The target is an acidic leucine-rich nuclear phosphoprotein 32 family member.

Target sequence: MDMKKRIGLELRNRSPAEVAELVVDNSRSVDGEVEGLTDEFSELEFLSMINVGLSSLVKMPSLPKLCRLELSDNNLSGSLETLSEKCPNLTYLNLSGNKIRELSNVEALQSLKGLQSLDLFNCEITSLEDYRDSVFELLPQVTYLDGFDQEDNEAPDSEAGDDGAC

Starting binder: NPADAADEALLAFLTPLVQMLDKEWYFLRYNPGVPGAAPRRPIARERIRAARRVYHLVRKRLQERKKERKKEKKNQ

A model of the two together, with the target as the first chain:
């Protein structure tokens, strides 16, 4: 199902401004861009777009209350600066299974000062020598990388995704 | 180094296993009976976390061994 159509169905006769959580996993972006989201989603706190074929975040609207974003299993490698500009209050970002290859690809996340949890599992960057230490040095605001802190303690379920509160 | 190769092969095996468990989990979330209320299966989430723990431990072991070998070379 087309992503724009799927978003319309998930609204279920609510206005965009009434929606705090939106899940459109397994829908399809036509040209690899975010479609069907507008600035009208002013109360959105949780967004999941897993496996929708995204290759760019350039068309992401301003989502000032968005704190948890799941983007697993897409084709993202760049345009992460869009998140710093449009989703400045992110605390949890899941990029697992994307095309993130090197530290420069995540450098833009430095501006997300509230970012506590980052997931890059199954991205090429995880093959980098000293990967974990390098990411924690680059992004000192991040407590949990791939579900574990720098002392190798597992994140609690409340930080691991779907149970997390804004 | 043969221990490194074994751990690298194990990580390469574990990656698609974790991915398969993740896909099972979010497919269940894809078909909600009620808007915005797709139930998550506790067993599937527990399996994902368990597989992630094994991956993390194997990766940690591999990286520690590589760092120790690098330190020994520098001291020679």
């Amino acid at each position: 199902m087309d992503m724009k159509k799927r978003i319309g169905l998930e609204l279920r006769n609510r206005s965009p401004a009434e929606v705090a959580e939106l899940v459109v996993d397994n829908s399809r972006s036509v040209d690899g861009e975010v479609e069907g989201l507008t600035d009208e989603f002013s109360e959105l706190e949780f967004l999941s777009m897993i496996n929708v074929g995204l290759s760019s975040l350039v068309k992401m609207p301003s989502l000032p209350k968005l704190c948890r974003l799941e983007l697993s299993d897409n084709n993202l490698s760049g345009s992460l600066e869009t998140l710093s500009e449009k989703c400045p209050n992110l605390t949890y970002l899941n990029l697992s299974g994307n095309k993130i290859r090197e530290l420069s690809n995540v450098e833009a996340l430095q501006s997300l000062k509230g970012l506590q949890s980052l997931d890059l599992f199954n991205c090429e960057i995880t093959s980098l020598e000293d990967y974990r230490d390098s990411v924690f040095e680059l992004l000192p605001q991040v407590t949990y990388l791939d579900g574990f802190d720098q002392e190798d303690n597992e994140a609690p379920d409340s930080e691991a995704g779907d149970d997390g509160a804004c | 180094n043969p221990a490194d190769a074994a751990d690298e092969a194990l990580l390469a095996f574990l990656t698609p296993l974790v991915q398969m468990l993740d896909k099972e989990w979010y497919f269940l979330r894809y078909n909600p009976g009620v808007p915005g209320a797709a139930p998550r299966r506790p067993i599937a989430r527990e399996r994902i976390r368990a597989a992630r723990r094994v991956y993390h431990l194997v990766r940690k072991r591999l990286q520690e061994r590589k760092k120790e070998r690098k330190k020994e070379k520098k001291n020679q």

All structures and binding effects here are computed predictions, not experimental measurements.

## Trial 1: V18P/Y26V/R49N/K60V

In the binder's first helix, Val18 touched target Phe121, and Tyr26 met target Asn26, Ile50, Asn51 and Asp73. In its second, Arg49 formed salt bridges with target Glu154 and Asp157, and Lys60 with Asp152. Against the starting design, the variant's predicted binding was worse. The binder shifted, losing those bridges and Tyr26's hydrogen bond to Asp73. Proline may also have strained the helix, but no swap could be blamed individually.

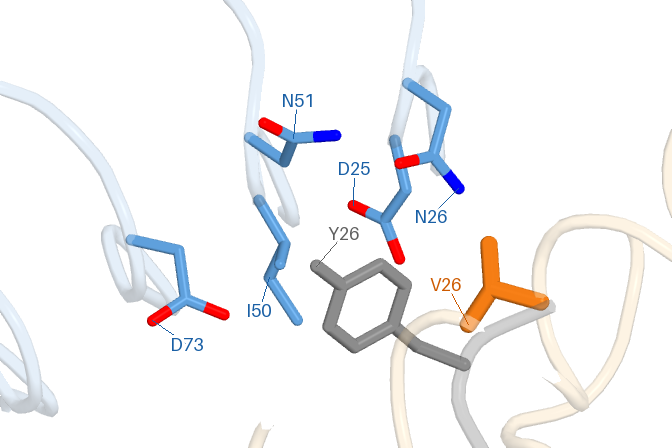
Y26V near target Asn26, Ile50 and Asp73, with the old side chain gray, the new one orange and target residues blue. The close-ups each come from a single predicted structure, whose polar contacts are dashed; only those that persist from model to model count as bonds in the text.

## Trial 2: K60R

Binder Lys60 paired with target Asp152. With K60R applied, predicted binding went down. Arginine kept the salt bridge, while binder Phe27 lost touch with target Asn26. The local contacts offered no clear explanation.

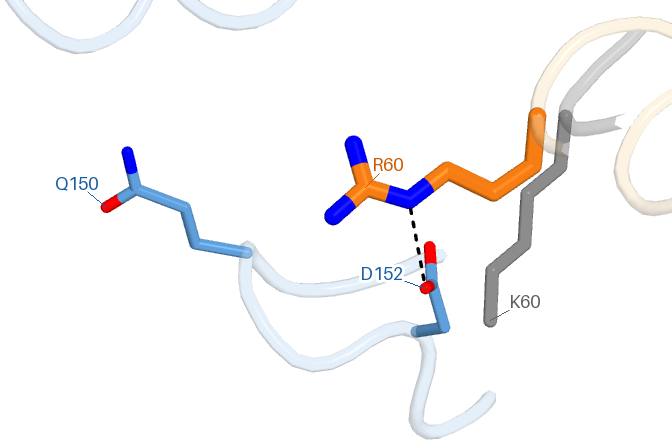
K60R beside target Gln150 and Asp152.

## Trial 3: R29K/R53S/R59Y/Q63L

Binder Arg29 bridged target Asp25 and Glu70, Arg53 bridged Glu154, and Arg59 hydrogen-bonded to the Thr126 backbone. Binder Gln63 had no lasting partner. After these swaps, predicted affinity held. The binder moved and lost those links, but its Tyr59 met target Arg132 and its Arg45 paired with Asp157, perhaps compensating. The starting design remained the working design.

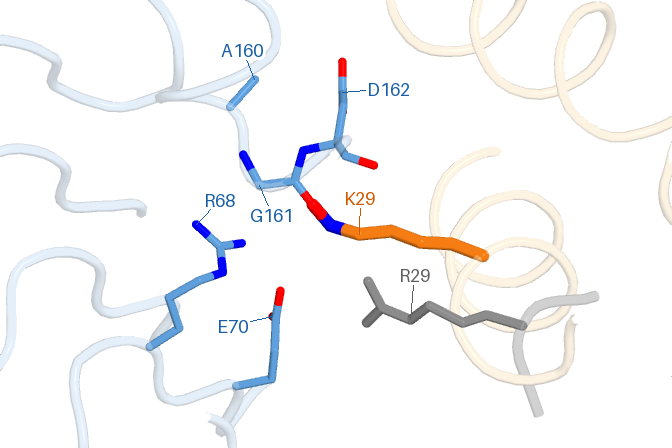
R29K near target Arg68, Glu70 and Asp162, with the old binder laid onto the new pose.

## Trial 4: Y55W

Binder Tyr55 rested against target Phe121. The modelled outcome of Y55W was a decline. Tryptophan still reached Phe121, while binder Phe27 left target Asn26. The larger ring may have fitted less comfortably.

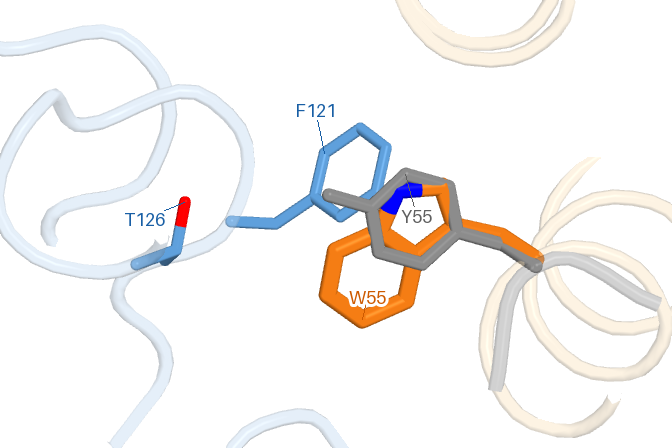
Y55W beside target Phe121 and Thr126.

## Trial 5: V18A

Binder Val18 also lay against target Phe121. The V18A variant was predicted to bind better and became the working design. Alanine kept that contact, suggesting that a methyl group sufficed. The contacts did not explain the gain, however: binder Tyr26 and Phe27 both left target Asn26, and binder Arg29 approached the like-charged target Arg68.

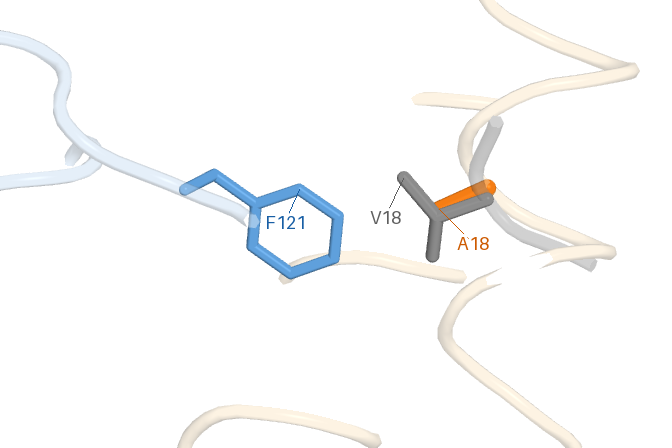
V18A beside target Phe121.

## Trial 6: R59Y

Binder Arg59 hydrogen-bonded to the backbone of target Thr126 and touched Tyr131. With R59Y applied, predicted binding fell sharply. The binder shifted, and tyrosine lay against target Arg132 instead. Losing the backbone bond may have mattered, although trial 3 had tolerated this swap among others.

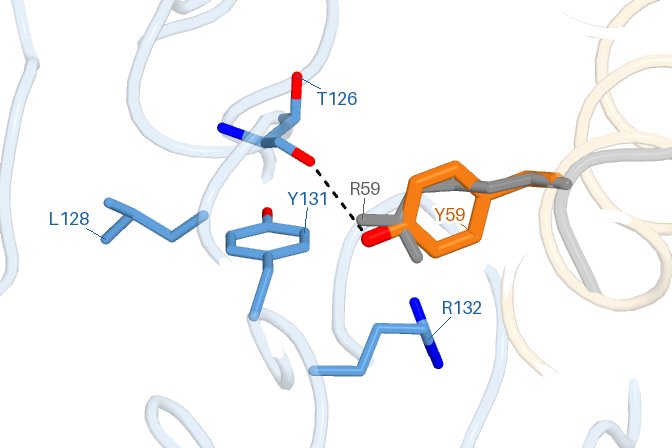
R59Y among target Thr126, Tyr131 and Arg132.

## Trial 7: Y26R/R47L/V54I/Y55H

Binder Tyr26 touched target Ile50 and Tyr55 touched Phe121, while binder Arg47 and Val54 had no regular partners. Predicted affinity was about unchanged, and the swaps were not kept. Binder Arg26 formed a salt bridge with target Glu70, possibly offsetting the lost ring contact. His55 stayed against Phe121, and the other swapped positions remained unengaged.

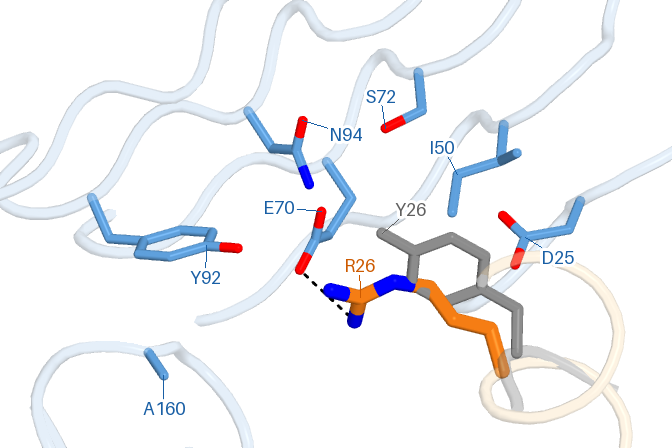
Y26R near target Asp25, Ile50 and Glu70.

## Trial 8: Y30R/Y55H/R59Q/E72K

Binder Tyr30 grazed target Val23, Tyr55 touched Phe121, and Arg59 met Thr126 and Tyr131. Binder Glu72 had no lasting contact. The computed result was a decline. Binder Arg30 gained a salt bridge to target Asp25 and a hydrogen bond to Ser48, and Gln59 kept the Thr126 bond. However, the Tyr131 contact disappeared, and binder Arg49 no longer lay against target Asp157. These losses may have outweighed the new bonds.

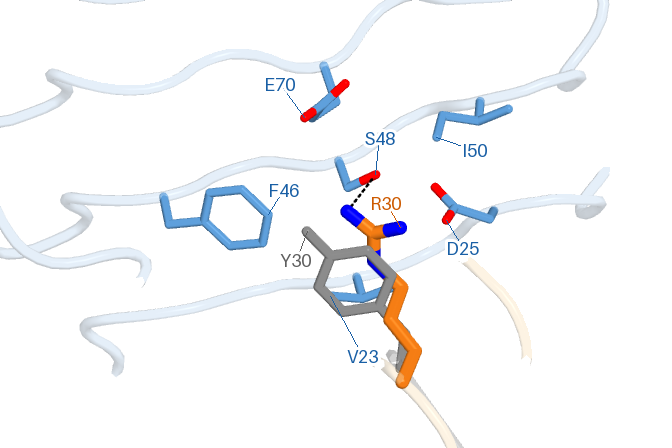
Y30R near target Val23, Asp25 and Ser48.

## Trial 9: A18V/Y30N/P42A/R59Y

Binder Ala18 touched target Phe121, Tyr30 brushed Val23, and Arg59 met Thr126 and Tyr131. Binder Pro42, in the second helix, had no steady partner. The variant was predicted to bind better and became the working design, restoring Val18.

Binder Asn30 hydrogen-bonded to target Arg6 and to Asp25, including its backbone, a role suited to an amide that both donates and accepts. Tyr59 now held the Thr126 backbone bond while lying against Tyr131 and Arg132. Binder Trp25 also bonded to target Glu159, and binder Tyr26 regained target Asn26 and Asn51. No swap could take sole credit, but comparison with trial 6 suggested that Tyr59 depended on its companions.

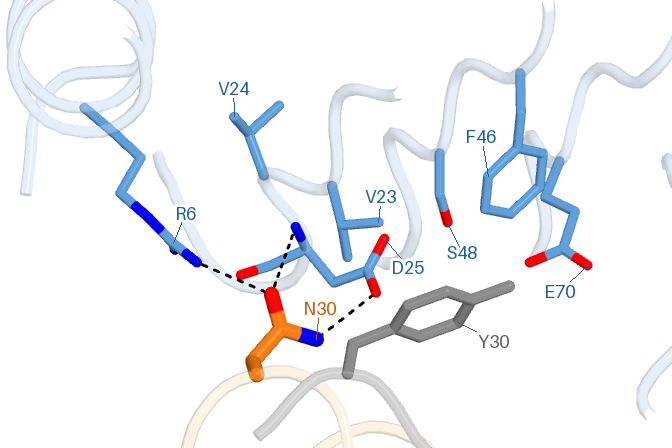
Y30N near target Arg6, Val23 and Asp25.

## Trial 10: R52L

Binder Arg52 formed a salt bridge with target Asp119 and leaned on Phe121. With R52L applied, predicted binding went down. Leucine kept the ring contact but could not pair with the acid, the likely cost. Binder Tyr26 also lost target Asn26, Asn51 and Asp73.

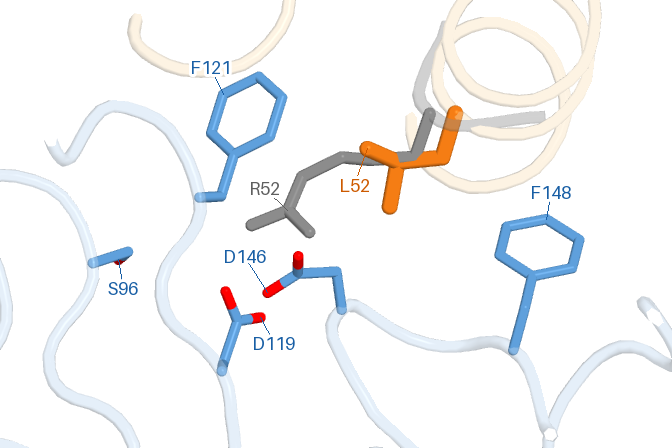
R52L beside target Asp119 and Phe121.

## Trial 11: Y55H

Binder Tyr55 still sat against target Phe121. After Y55H, computed affinity held level, and tyrosine was retained. Histidine made the same contact, suggesting that a smaller ring was enough.

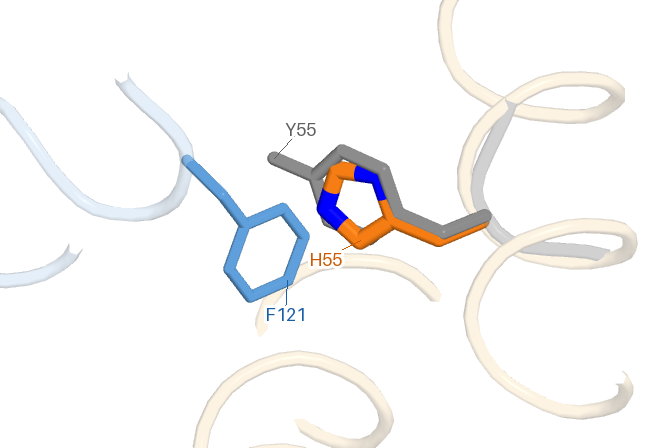
Y55H beside target Phe121.

## Trial 12: W25R/R49N/H56N/Y59L

Binder Trp25 bonded to target Glu159, and Arg49 engaged Glu154, Ala155 and Asp157. Binder His56 met target Arg132, Phe148 and Asp152, while Tyr59 held Thr126, Tyr131 and Arg132. The predicted outcome was a steep decline. In a shifted pose, binder Arg25 found no stable partner, Asn49 reached only target Glu154, and Asn56 and Leu59 made glancing contacts. The shorter side chains probably left the second helix poorly seated.

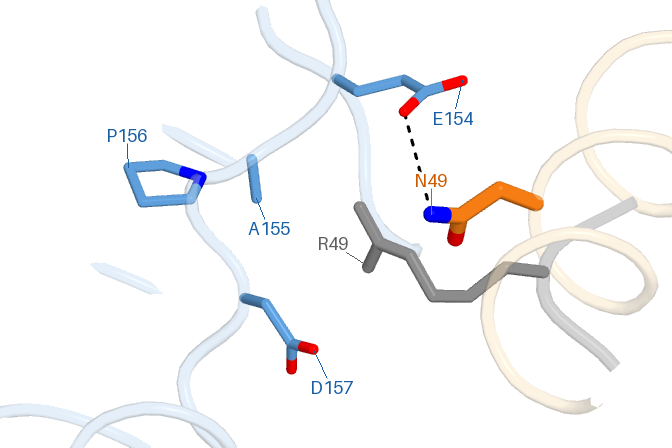
R49N near target Glu154, Ala155 and Asp157.

## Trial 13: R49Y/R52F/Y55I/K67N

Binder Arg49 and Arg52 bridged target Glu154 and Asp119, respectively, while Tyr55 touched Phe121 and Lys67 skimmed Asp133. The variant's predicted binding was far worse. It could not be placed reliably, so its contacts were unknown. Removing positive charges facing an acidic surface was a plausible cause.

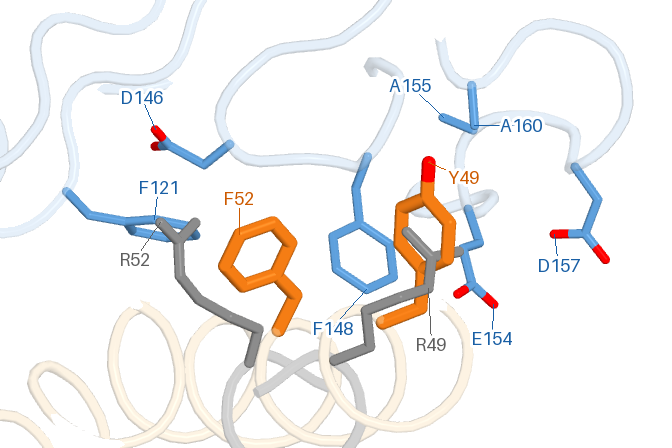
R49Y and R52F near target Phe121, Phe148 and Glu154.

## Trial 14: H56Y

Binder His56 lay against target Arg132 and Phe148 and hydrogen-bonded to Asp152. With H56Y applied, predicted binding stayed flat, and histidine was kept. Tyrosine reproduced these contacts, probably because it too combines a ring with a hydrogen-bond donor.

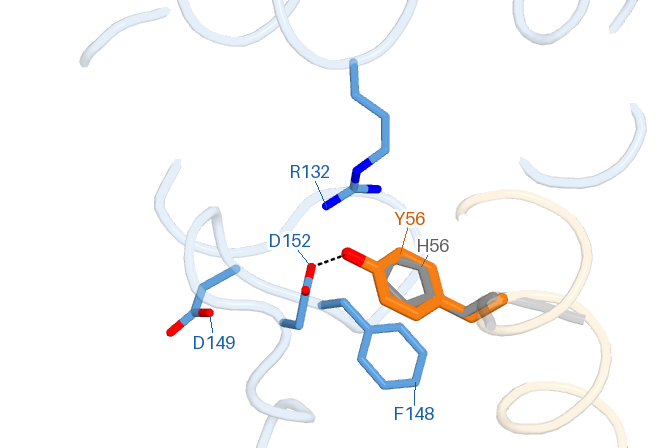
H56Y among target Arg132, Phe148 and Asp152.

## Trial 15: K60R

Binder Lys60 paired with target Asp152, now close to the positive target Arg132. After K60R, predicted affinity was essentially unchanged, and lysine stayed. Arginine preserved both the attraction and the nearby like charge. The contacts did not reveal why the same swap had fared worse in trial 2.

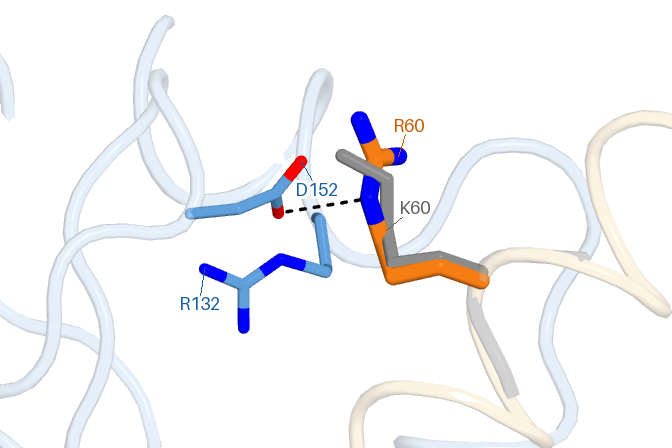
K60R beside target Arg132 and Asp152.

## Trial 16: R52F

Binder Arg52 linked target Asp119 and Phe121. The modelled result of R52F was a large decline, with no dependable placement of the binder. As with leucine, the missing charge was a likely cause, and the rigid ring may have added crowding. This swap alone could have accounted for trial 13's outcome.

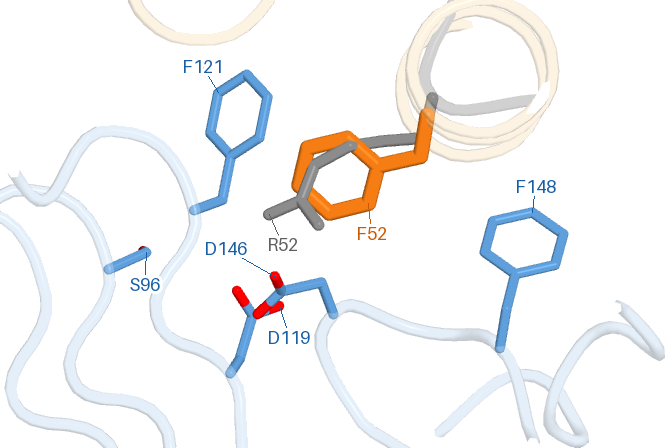
R52F near target Asp119 and Phe121, with the variant laid onto the earlier design's pose.

## Trial 17: K70R

Binder Lys70, late in the second helix, paired with target Glu129. The variant's predicted binding was comparable to the working design's, and the swap was not kept. Arginine bridged both Glu129 and Asp130 on the target, but an extra pairing at this probably exposed edge may have been worth little.

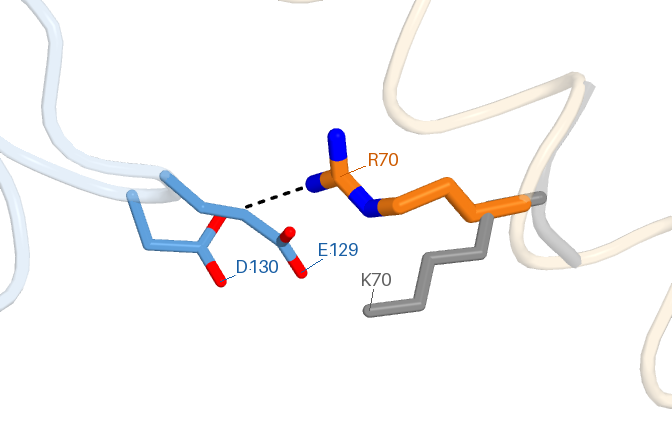
K70R beside target Glu129 and Asp130.

## The resulting design

The best design came from trial 9. It differed from the start by Y30N/P42A/R59Y and was predicted to bind far better, with a confidently modelled interface.

Final binder: NPADAADEALLAFLTPLVQMLDKEWYFLRNNPGVPGAAPRRAIARERIRAARRVYHLVYKRLQERKKERKKEKKNQ

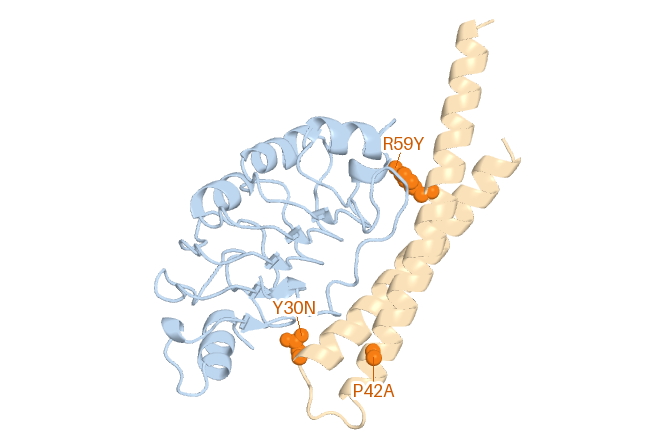
The final complex, with the target pale blue, the binder pale orange and side chains differing from the start as orange spheres.

## What this target wants

The predictions favored positive binder side chains facing the target's acids. The clearest case was Arg52, which reached both target Asp119 and Phe121. Binder Arg29 paired with target Asp25 and Glu70, Arg49 and Arg53 with Glu154, and Lys60 with Asp152, although their charges were never removed individually.

Around target Phe121, the predictions favored alanine or valine at binder position 18 and tyrosine or histidine at 55. Position 56 accepted either of those polar rings, facing target Phe148 and Asp152. Binder Tyr26 covered target Ile50 and bonded to Asp73, while Asn30 and Tyr59 supplied hydrogen bonds to the target's backbone as part of a favorable combination.

The predictions argued against leucine or phenylalanine at binder position 52, tryptophan at 55, introducing Tyr59 alone, and shortening several interface side chains together. Replacing lysine with arginine at 60 or 70 brought no predicted gain.